The surface this antibody Fv covers on its target, a DUF2285 domain-containing protein from Hyphomicrobiales, is mostly helical. Aromatic side chains lie among arginines, a lysine and a glutamate, and beside the helices runs a short loop of threonine and serines.

Target sequence: MPKQPNSHIANAAPTSSVPTGYDEDRMLTYIRLLDASAEGTDWREVARIVLHIDPEREPERAFRAWATHLARARWMTRKRNELRQLHDEWWG

Starting Fv: VH: QVQLVQSGAEVKKPGASVKVSCKASGYTYTADQANWVRQATGQGLEWMGWIYPEIGFTGYAQKFQGRVTMTRNTSISTAYMELSSLRSEDTAVYYCARNSEDTEDGILYYWGQGTTVTVSS VL: QSVLTQPPSVSAAPGQKVTISCSGSSSNIESLIVSWYQQLPGTAPKLLIYDDDDRPSGIPDRFSGSKSGTSATLGITGLQTGDEADYYCGTDEDVDSTTIVFGGGTKLTVL

Structure prediction before any mutation:
Amino acid sequence: MPKQPNSHIANAAPTSSVPTGYDEDRMLTYIRLLDASAEGTDWREVARIVLHIDPEREPERAFRAWATHLARARWMTRKRNELRQLHDEWWG
Amino acid sequence: QVQLVQSGAEVKKPGASVKVSCKASGYTYTADQANWVRQATGQGLEWMGWIYPEIGFTGYAQKFQGRVTMTRNTSISTAYMELSSLRSEDTAVYYCARNSEDTEDGILYYWGQGTTVTVSS
Amino acid sequence: QSVLTQPPSVSAAPGQKVTISCSGSSSNIESLIVSWYQQLPGTAPKLLIYDDDDRPSGIPDRFSGSKSGTSATLGITGLQTGDEADYYCGTDEDVDSTTIVFGGGTKLTVL
């Protein structure tokens, strides 16, 4: 599923038990968060480039958005096989 | 081998303040969130607030807003909770708890041993 | 409504199965991730179930979590006397504040 140009990053990721429309619209964002984490990229740079939140102007919002969306991305990876039937069309 | 070790028991008079420490070892997760939860004798668990130790950003339960301050010293991997204007109703065991890399915020994966705070005249 | 309701106590004999319910609302249990905590007498709570049905390392598979609608359930099979404890459900109540809410707790007695 391609990320839509108008995808807004919430201050904190959802904690829903199943993937939501919010998650579907941000699949590429989640992949980028996981890639940046594997590369050891500084969270400030990730927030600026991936989440489009300025860590110098809004450090608390940037940090929380980064931390919660990274955790959500990891959750999505762990649950992929259990959720295959629900999201085959949008995770491919 | 993740351990959270809290400071020792405290006895306080009404109107005083108490500061409880929680030292983490074996824990190297930048995105972590430390939470504080208390429990009065024979009662349930009551969430007080959280801190992100990396940047010092906090969020407090409405009930404790204005009386609680959560801080940290990252050089010694220690989080602190300070509660002011103590009342007898604040007598409780105070726990710190932290998430793990594999869990979201608000999942209390690791727990300290608890710190008993007694408020009496 | 964010209050989570648990029965105050349950009991069962060793070797049997017991379930502990946690009733909430569409805004919490139904839509948000549920966790379960075990508190043995005189000890700190311990995470037993997270993400509705996942177990931390070291938690045996006789502990299980599930949810349906506005209710979550902790299941314990092969009940042992060492399972005698208080059990709490928990969930986030407010996304913007990341408020954790606990149920009132359930005392499990193993007879």

Numbering is sequential along each chain and follows no antibody scheme. All structures, and all judgments of whether binding rises, falls or holds, are computed rather than measured. Each mutant is built on the reference, the best design so far, and compared with it.

## Mutant 1

The mutant with heavy-chain p.Glu101Asp and light-chain p.Val95Met is predicted to keep the affinity of the reference, and is not adopted. In CDR-H3, the shorter Asp101 retains a backbone hydrogen bond to target Arg74 but loses the glutamate's salt bridge and packing there. In CDR-L3, Val95 only grazes target Ala12 and Arg64, and methionine finds no lasting partner.

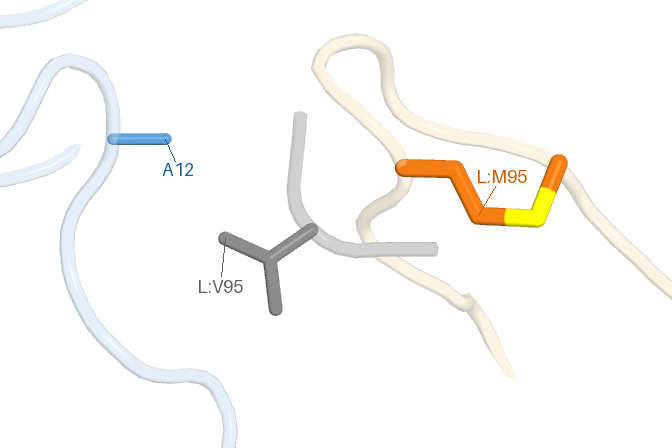
Light-chain p.Val95Met, with the old side chain in gray, the new one in orange and target Ala12 in blue. These views use one predicted model apiece and draw its polar contacts as dashes; the text goes by what most predictions agree on, which may be fewer bonds.

## Mutant 2

In silico, heavy-chain p.Phe57Ser improves affinity, and this mutant becomes the reference. The CDR-H2 phenylalanine lies against target Glu60 and Arg64, whereas serine touches only Glu60. At target Arg78, a salt bridge from light-chain Asp54 appears and the backbone hydrogen bond from heavy-chain Asp102 drops out. A small polar residue may suit this charged helical surface better than a bulky ring.

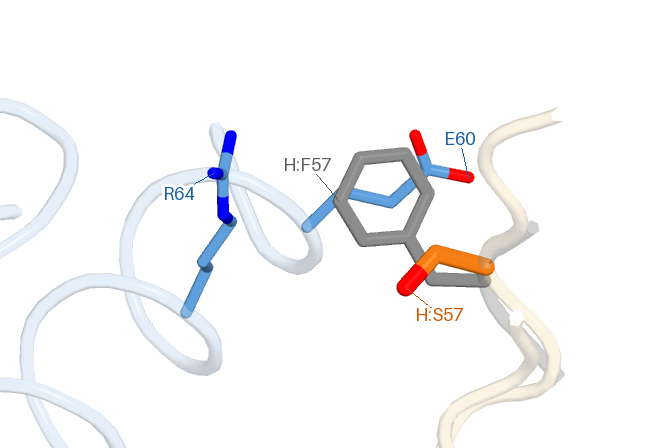
Heavy-chain p.Phe57Ser with target Glu60 and Arg64.

## Mutant 3

The computed binding call for light-chain p.Ile33Phe is a gain, and the substitution is carried forward. In CDR-L1, Ile33 contacts target Thr15, Ser17 and Trp75 and shares a backbone hydrogen bond with Thr15. Phenylalanine gives up Thr15 and rests on Ser16, Ser17 and Trp75. Its ring plausibly fills the space between loop and helix better, although heavy-chain Glu104 loses its packing on target Ala71 and its salt bridge to Arg72.

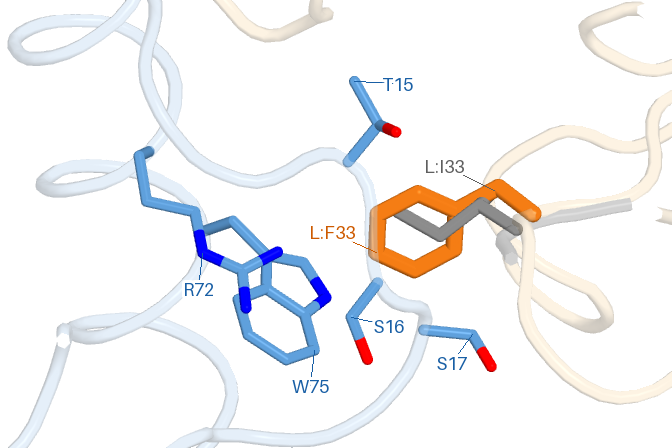
Light-chain p.Ile33Phe with target Thr15, Ser16, Ser17, Arg72 and Trp75.

## Mutant 4

On this prediction, heavy-chain p.Glu104Asp would make binding weaker, so the glutamate stays. In CDR-H3, Glu104 only skims target Ala71 and Trp75. Aspartate settles against Ala71, and light-chain Asp96 gains a backbone hydrogen bond to target Arg64. These added contacts do not explain the decline.

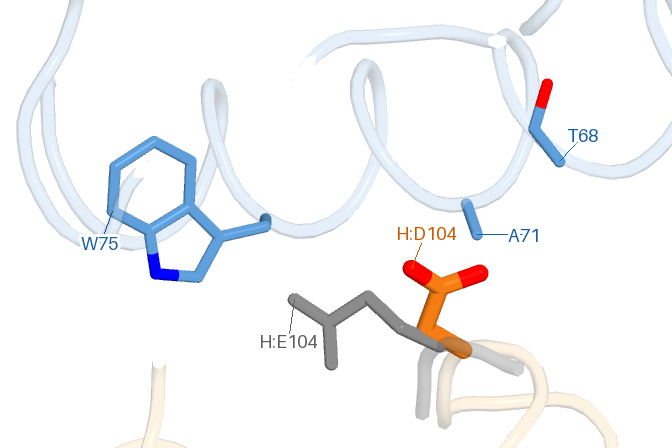
Heavy-chain p.Glu104Asp with target Thr68, Ala71 and Trp75.

## Mutant 5

The heavy-chain p.Ile55Glu mutant is expected to match the affinity of the reference, which stands. In CDR-H2, Ile55 lies on target Trp43 and Phe63. Glutamate keeps both, reaches Pro59 and Glu60, and hydrogen-bonds to the Glu60 backbone. Repulsion from that residue's negative charge may cancel the benefit. Heavy-chain Glu54 also loses its hydrogen bond to target Trp43, and heavy-chain Glu101 its packing on target Arg74.

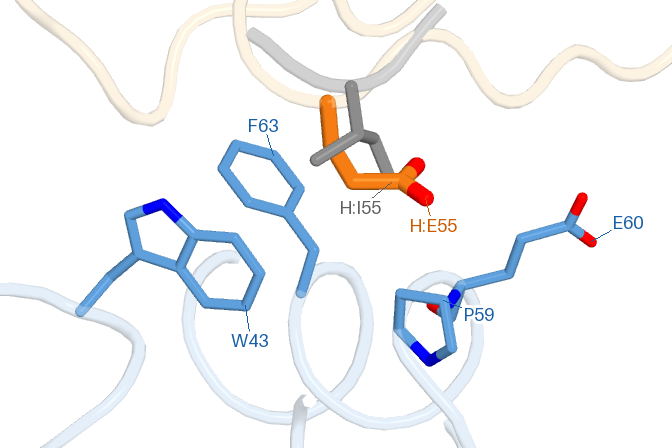
Heavy-chain p.Ile55Glu with target Trp43, Pro59, Glu60 and Phe63.

## Mutant 6

With heavy-chain p.Ala31Ser and p.Ser57Lys, modelled affinity declines sharply, and both are dropped. In CDR-H1, Ala31 sits against target Trp66 and Ala67, while serine holds only Trp66. Lys57 adds a salt bridge to target Glu60, yet heavy-chain Thr30, Tyr52 and Glu101 stop packing against target Trp66, Arg64 and Arg74, respectively. The new ion pair apparently cannot offset this wider loosening, which cannot be assigned to either substitution alone.

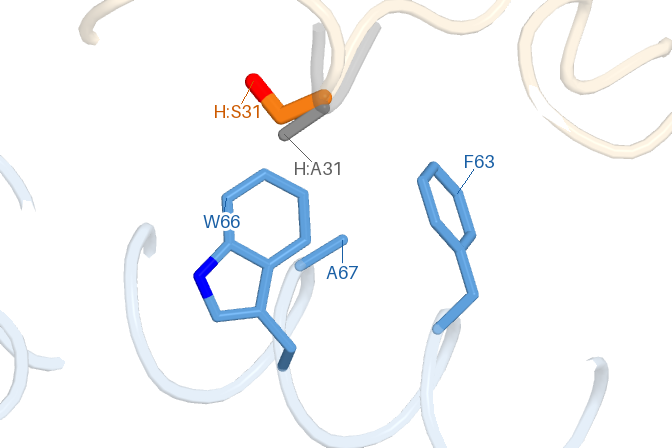
Heavy-chain p.Ala31Ser with target Phe63, Trp66 and Ala67.

## Mutant 7

The predicted binding call for heavy-chain p.Ile55Tyr with p.Asp102Tyr is a large loss, and the reference is unchanged. Beforehand, Ile55 contacts target Trp43 and Phe63, and Asp102 in CDR-H3 makes a backbone hydrogen bond to target Arg78. The mutant cannot be placed reliably on the target, so its contacts are unknown. Crowding by either tyrosine is one possible cause.

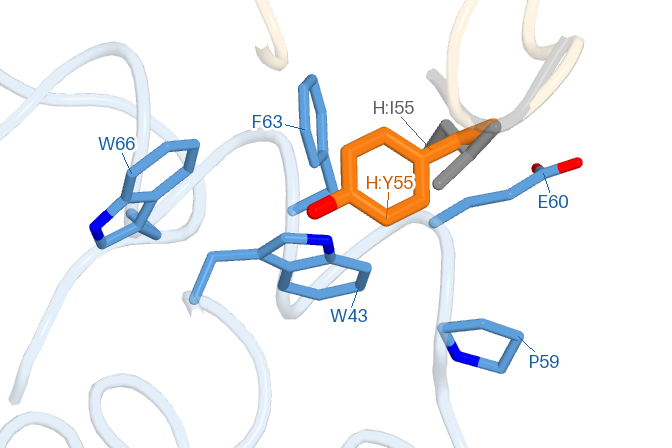
Heavy-chain p.Ile55Tyr laid onto the reference pose, with target Trp43, Pro59, Glu60, Phe63 and Trp66.

## Mutant 8

As modelled, light-chain p.Asp54Glu would make binding no different, and it is not kept. The CDR-L2 aspartate now only brushes target Arg78. The longer glutamate approaches the like charge of target Glu82, while light-chain Asp96 gains a backbone hydrogen bond to target Arg64. The position seems peripheral enough to accept either acid.

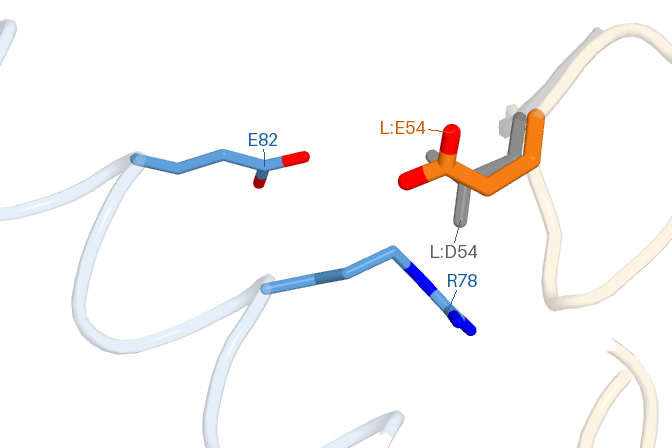
Light-chain p.Asp54Glu with target Arg78 and Glu82.

## Mutant 9

The light-chain p.Phe33Ser mutant is predicted to lose affinity, so Phe33 remains. The ring's packing against target Ser16, Ser17 and Trp75 gives way to glancing contact with Thr15 and Ser17. A new backbone hydrogen bond from light-chain Asp96 to target Arg64 does not compensate. Together with the isoleucine comparison, this suggests that the site rewards a broad hydrophobic surface reaching Trp75.

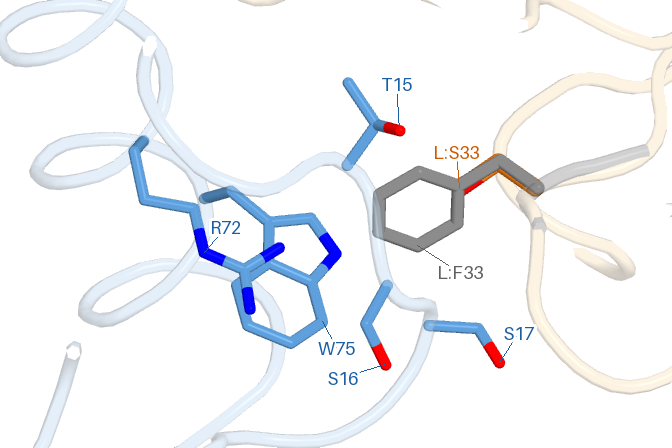
Light-chain p.Phe33Ser with target Thr15, Ser16, Ser17, Arg72 and Trp75.

## Mutant 10

In silico, the affinity of heavy-chain p.Tyr29Trp is on par with the reference, which is retained. Tyr29 in CDR-H1 hydrogen-bonds to target Arg74. Tryptophan lacks the hydroxyl and makes no persistent contact, and heavy-chain Glu101 also stops packing against that arginine. Both interactions appear dispensable, perhaps because water can serve the arginine nearly as well.

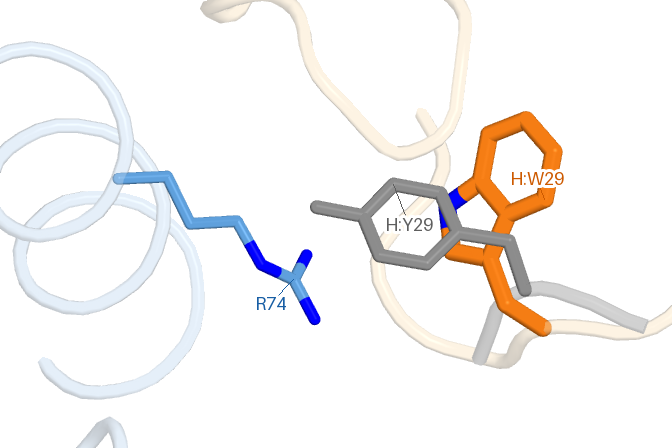
Heavy-chain p.Tyr29Trp with target Arg74.

## Mutant 11

The computed binding call for heavy-chain p.Asp102Asn is no change, and the aspartate stays. Both residues make the backbone hydrogen bond to target Arg78, though the mutant loses the packing of heavy-chain Glu101 on target Arg74. A bond made through the backbone needs no side-chain charge, which may be why the neutral amide is tolerated.

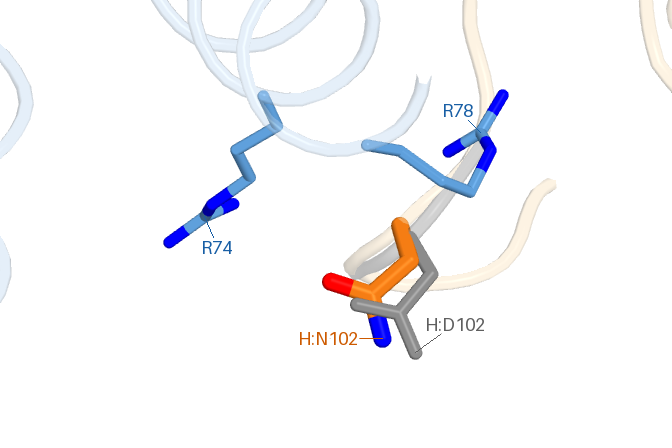
Heavy-chain p.Asp102Asn with target Arg74 and Arg78.

## Mutant 12

On this prediction, light-chain p.Leu32Ser would leave binding about the same, and it is not carried forward. Leu32 in CDR-L1 rests on target Thr15, whereas serine scarcely reaches Thr15 and Ser17. The hydrogen bond between the backbones of light-chain Ser31 and target Ser17 also disappears. These loop contacts seem to matter less than those of the neighbouring light-chain Phe33.

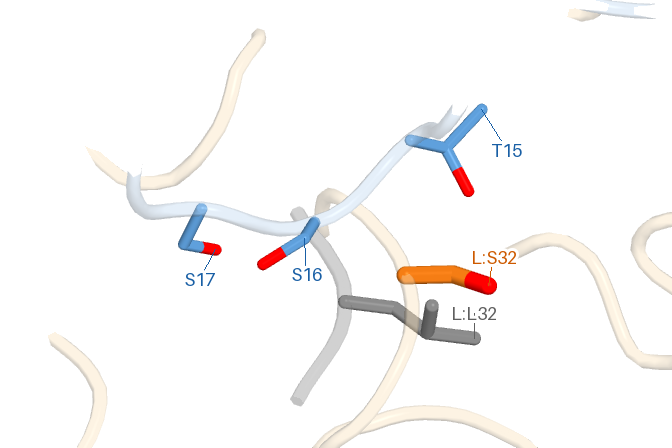
Light-chain p.Leu32Ser with target Thr15, Ser16 and Ser17.

## Mutant 13

The heavy-chain p.Ala31Met mutant is expected to lose a great deal of affinity and is set aside. Methionine keeps alanine's contact with target Trp66 but leaves Ala67 and extends to Trp43 and Phe63. Light-chain Asp51 gains packing on target Trp75, while heavy-chain Thr30 and Tyr52 lose theirs on target Trp66 and Arg64, respectively. The long side chain probably disturbs the close seating against the helix that a methyl group allows.

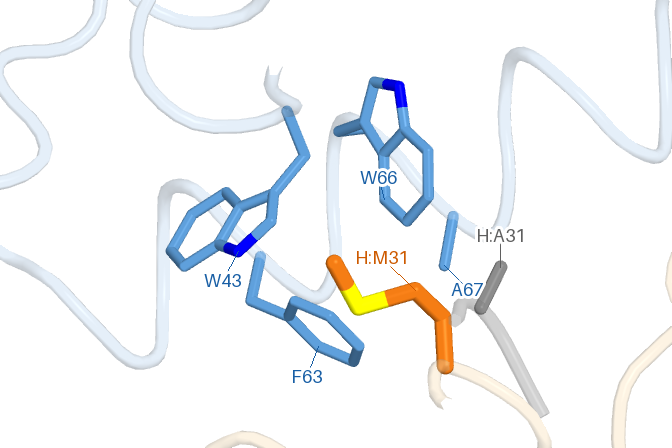
Heavy-chain p.Ala31Met with target Trp43, Phe63, Trp66 and Ala67.

## Mutant 14

With heavy-chain p.Ile55Tyr and light-chain p.Thr98Trp, affinity in silico falls far below the reference, and neither is kept. In the reference, Ile55 lies on target Trp43 and Phe63, and Thr98 in CDR-L3 grazes target Arg64. No dependable arrangement emerges for the mutant complex. Both mutants containing Tyr55 behave this way, which casts suspicion on it, but each also carries another bulky substitution.

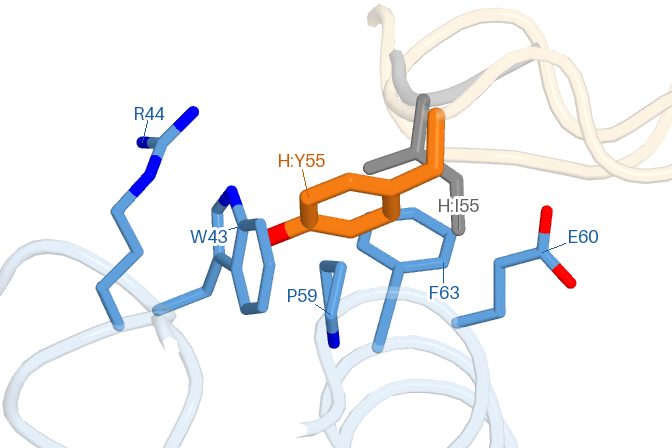
Heavy-chain p.Ile55Tyr laid onto the reference pose, with target Trp43, Arg44, Pro59, Glu60 and Phe63.

## Mutant 15

The modelled binding call for heavy-chain p.Ser57Arg is a large loss, so the serine stays. Ser57 touches target Glu60, and although arginine could in principle pair with that acid, the mutant has no trustworthy placement from which to read contacts. The phenylalanine result and the lysine-containing mutant also fit the inference that small size matters more here than complementary charge.

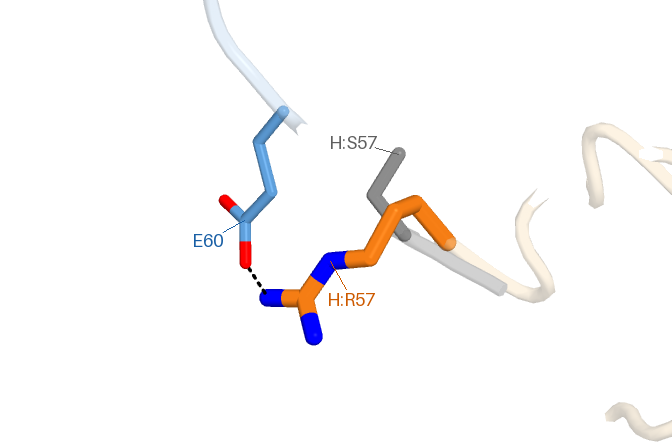
Heavy-chain p.Ser57Arg with target Glu60.

## Mutant 16

On this prediction, heavy-chain p.Ile55Leu with light-chain p.Phe33Leu would make binding much weaker, and the reference stands. Leu55 keeps target Phe63 but trades Trp43 for Glu60, while Leu33 keeps target Ser17 and Trp75 but loses Ser16. Heavy-chain Ala31 shifts from target Ala67 to Phe63, and light-chain Asp51 gains target Trp75. Heavy-chain Thr30 and Tyr52 again lose target Trp66 and Arg64. Altered shape seems to reseat the interface even though both positions stay hydrophobic, but each substitution's share is unresolved.

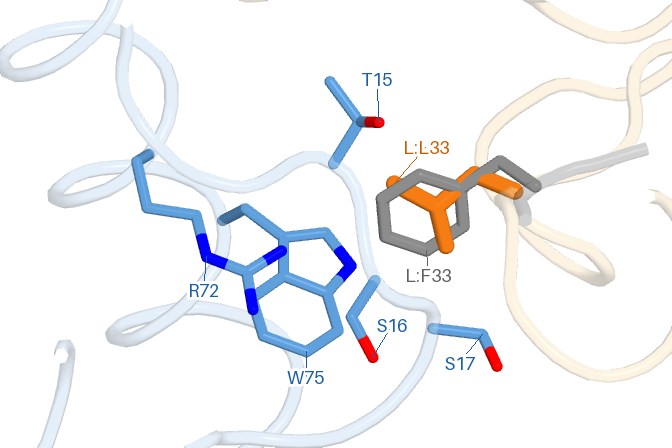
Light-chain p.Phe33Leu with target Thr15, Ser16, Ser17, Arg72 and Trp75.

## Mutant 17

The heavy-chain p.Asp105Gly mutant is predicted to hold the affinity of the reference and does not replace it. Asp105 in CDR-H3 has only marginal contact with target Thr68, and glycine has none that persists, so the acid probably contributes little. Heavy-chain Tyr52 loses its packing on target Arg64 here too, suggesting that this loss alone does not account for the earlier steep declines.

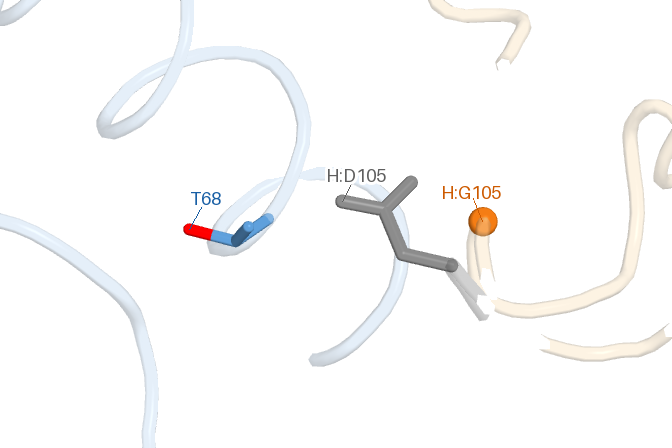
Heavy-chain p.Asp105Gly with target Thr68.

## Mutant 18

In silico, heavy-chain p.Asp105Pro with light-chain p.Asp92Leu improves affinity greatly, and both are adopted. In CDR-L3, Asp92 hardly reaches target Thr15, whereas leucine packs against it. Pro105 merely swaps a faint contact with target Thr68 for one with Ala71. Leucine may offer the threonine's methyl group a better nonpolar partner, and proline may stiffen CDR-H3, but neither is tested alone.

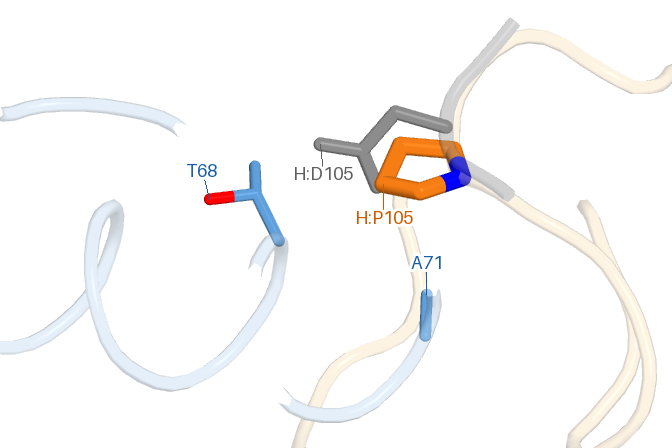
Heavy-chain p.Asp105Pro with target Thr68 and Ala71.

## The best design and what the target favors

Mutant 18 is the best design overall, with a confidently modelled interface and predicted binding far better than that of the starting Fv. It carries heavy-chain p.Phe57Ser and p.Asp105Pro, and light-chain p.Ile33Phe and p.Asp92Leu.

Final Fv: VH: QVQLVQSGAEVKKPGASVKVSCKASGYTYTADQANWVRQATGQGLEWMGWIYPEIGSTGYAQKFQGRVTMTRNTSISTAYMELSSLRSEDTAVYYCARNSEDTEPGILYYWGQGTTVTVSS VL: QSVLTQPPSVSAAPGQKVTISCSGSSSNIESLFVSWYQQLPGTAPKLLIYDDDDRPSGIPDRFSGSKSGTSATLGITGLQTGDEADYYCGTLEDVDSTTIVFGGGTKLTVL

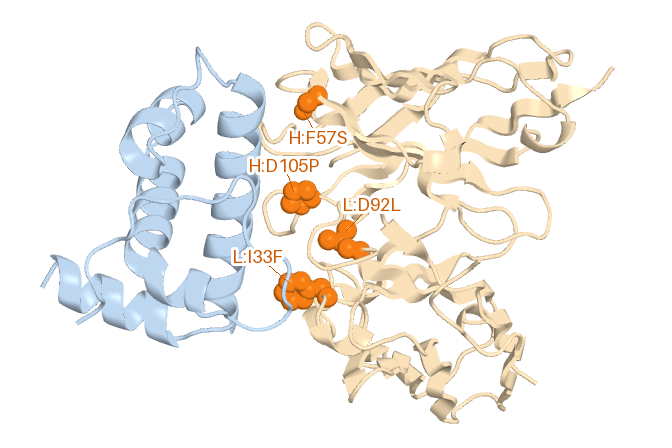
The whole final complex, with the target in pale blue, the Fv in pale orange and the side chains that differ from the start as orange spheres.

On the target's aromatic patch of Trp43, Phe63 and Trp66, the predictions favor a close fit from heavy-chain Thr30, Ala31, Tyr52, Glu54 and Ile55. Heavy-chain position 31 does best with alanine against target Trp66 and Ala67, and position 57 with a small serine beside target Glu60. Heavy-chain position 55 accepts isoleucine or glutamate, both of which reach target Trp43 and Phe63.

At the target's Thr15 to Ser17 loop, they favor an aromatic ring at light-chain position 33 that also meets target Trp75. Leucine at light-chain position 92 is favored in combination with heavy-chain Pro105. Light-chain Ser31, Lys67 and Val95 add hydrogen bonds to this loop. The target's basic Arg74, Arg78 and Lys79 pair with heavy-chain Glu101, light-chain Asp51 and light-chain Asp53, respectively, although the first salt bridge appears dispensable and the other two are untested.

The predictions argue against long or bulky side chains at heavy-chain positions 31 and 57, a small polar one at light-chain position 33, and shortening heavy-chain Glu104 to aspartate. Tyrosine and leucine at heavy-chain position 55 are suspect, though seen only in double mutants. Above all, they favor keeping the heavy chain closely seated on the helices over adding a contact or charge pair that disturbs the fit.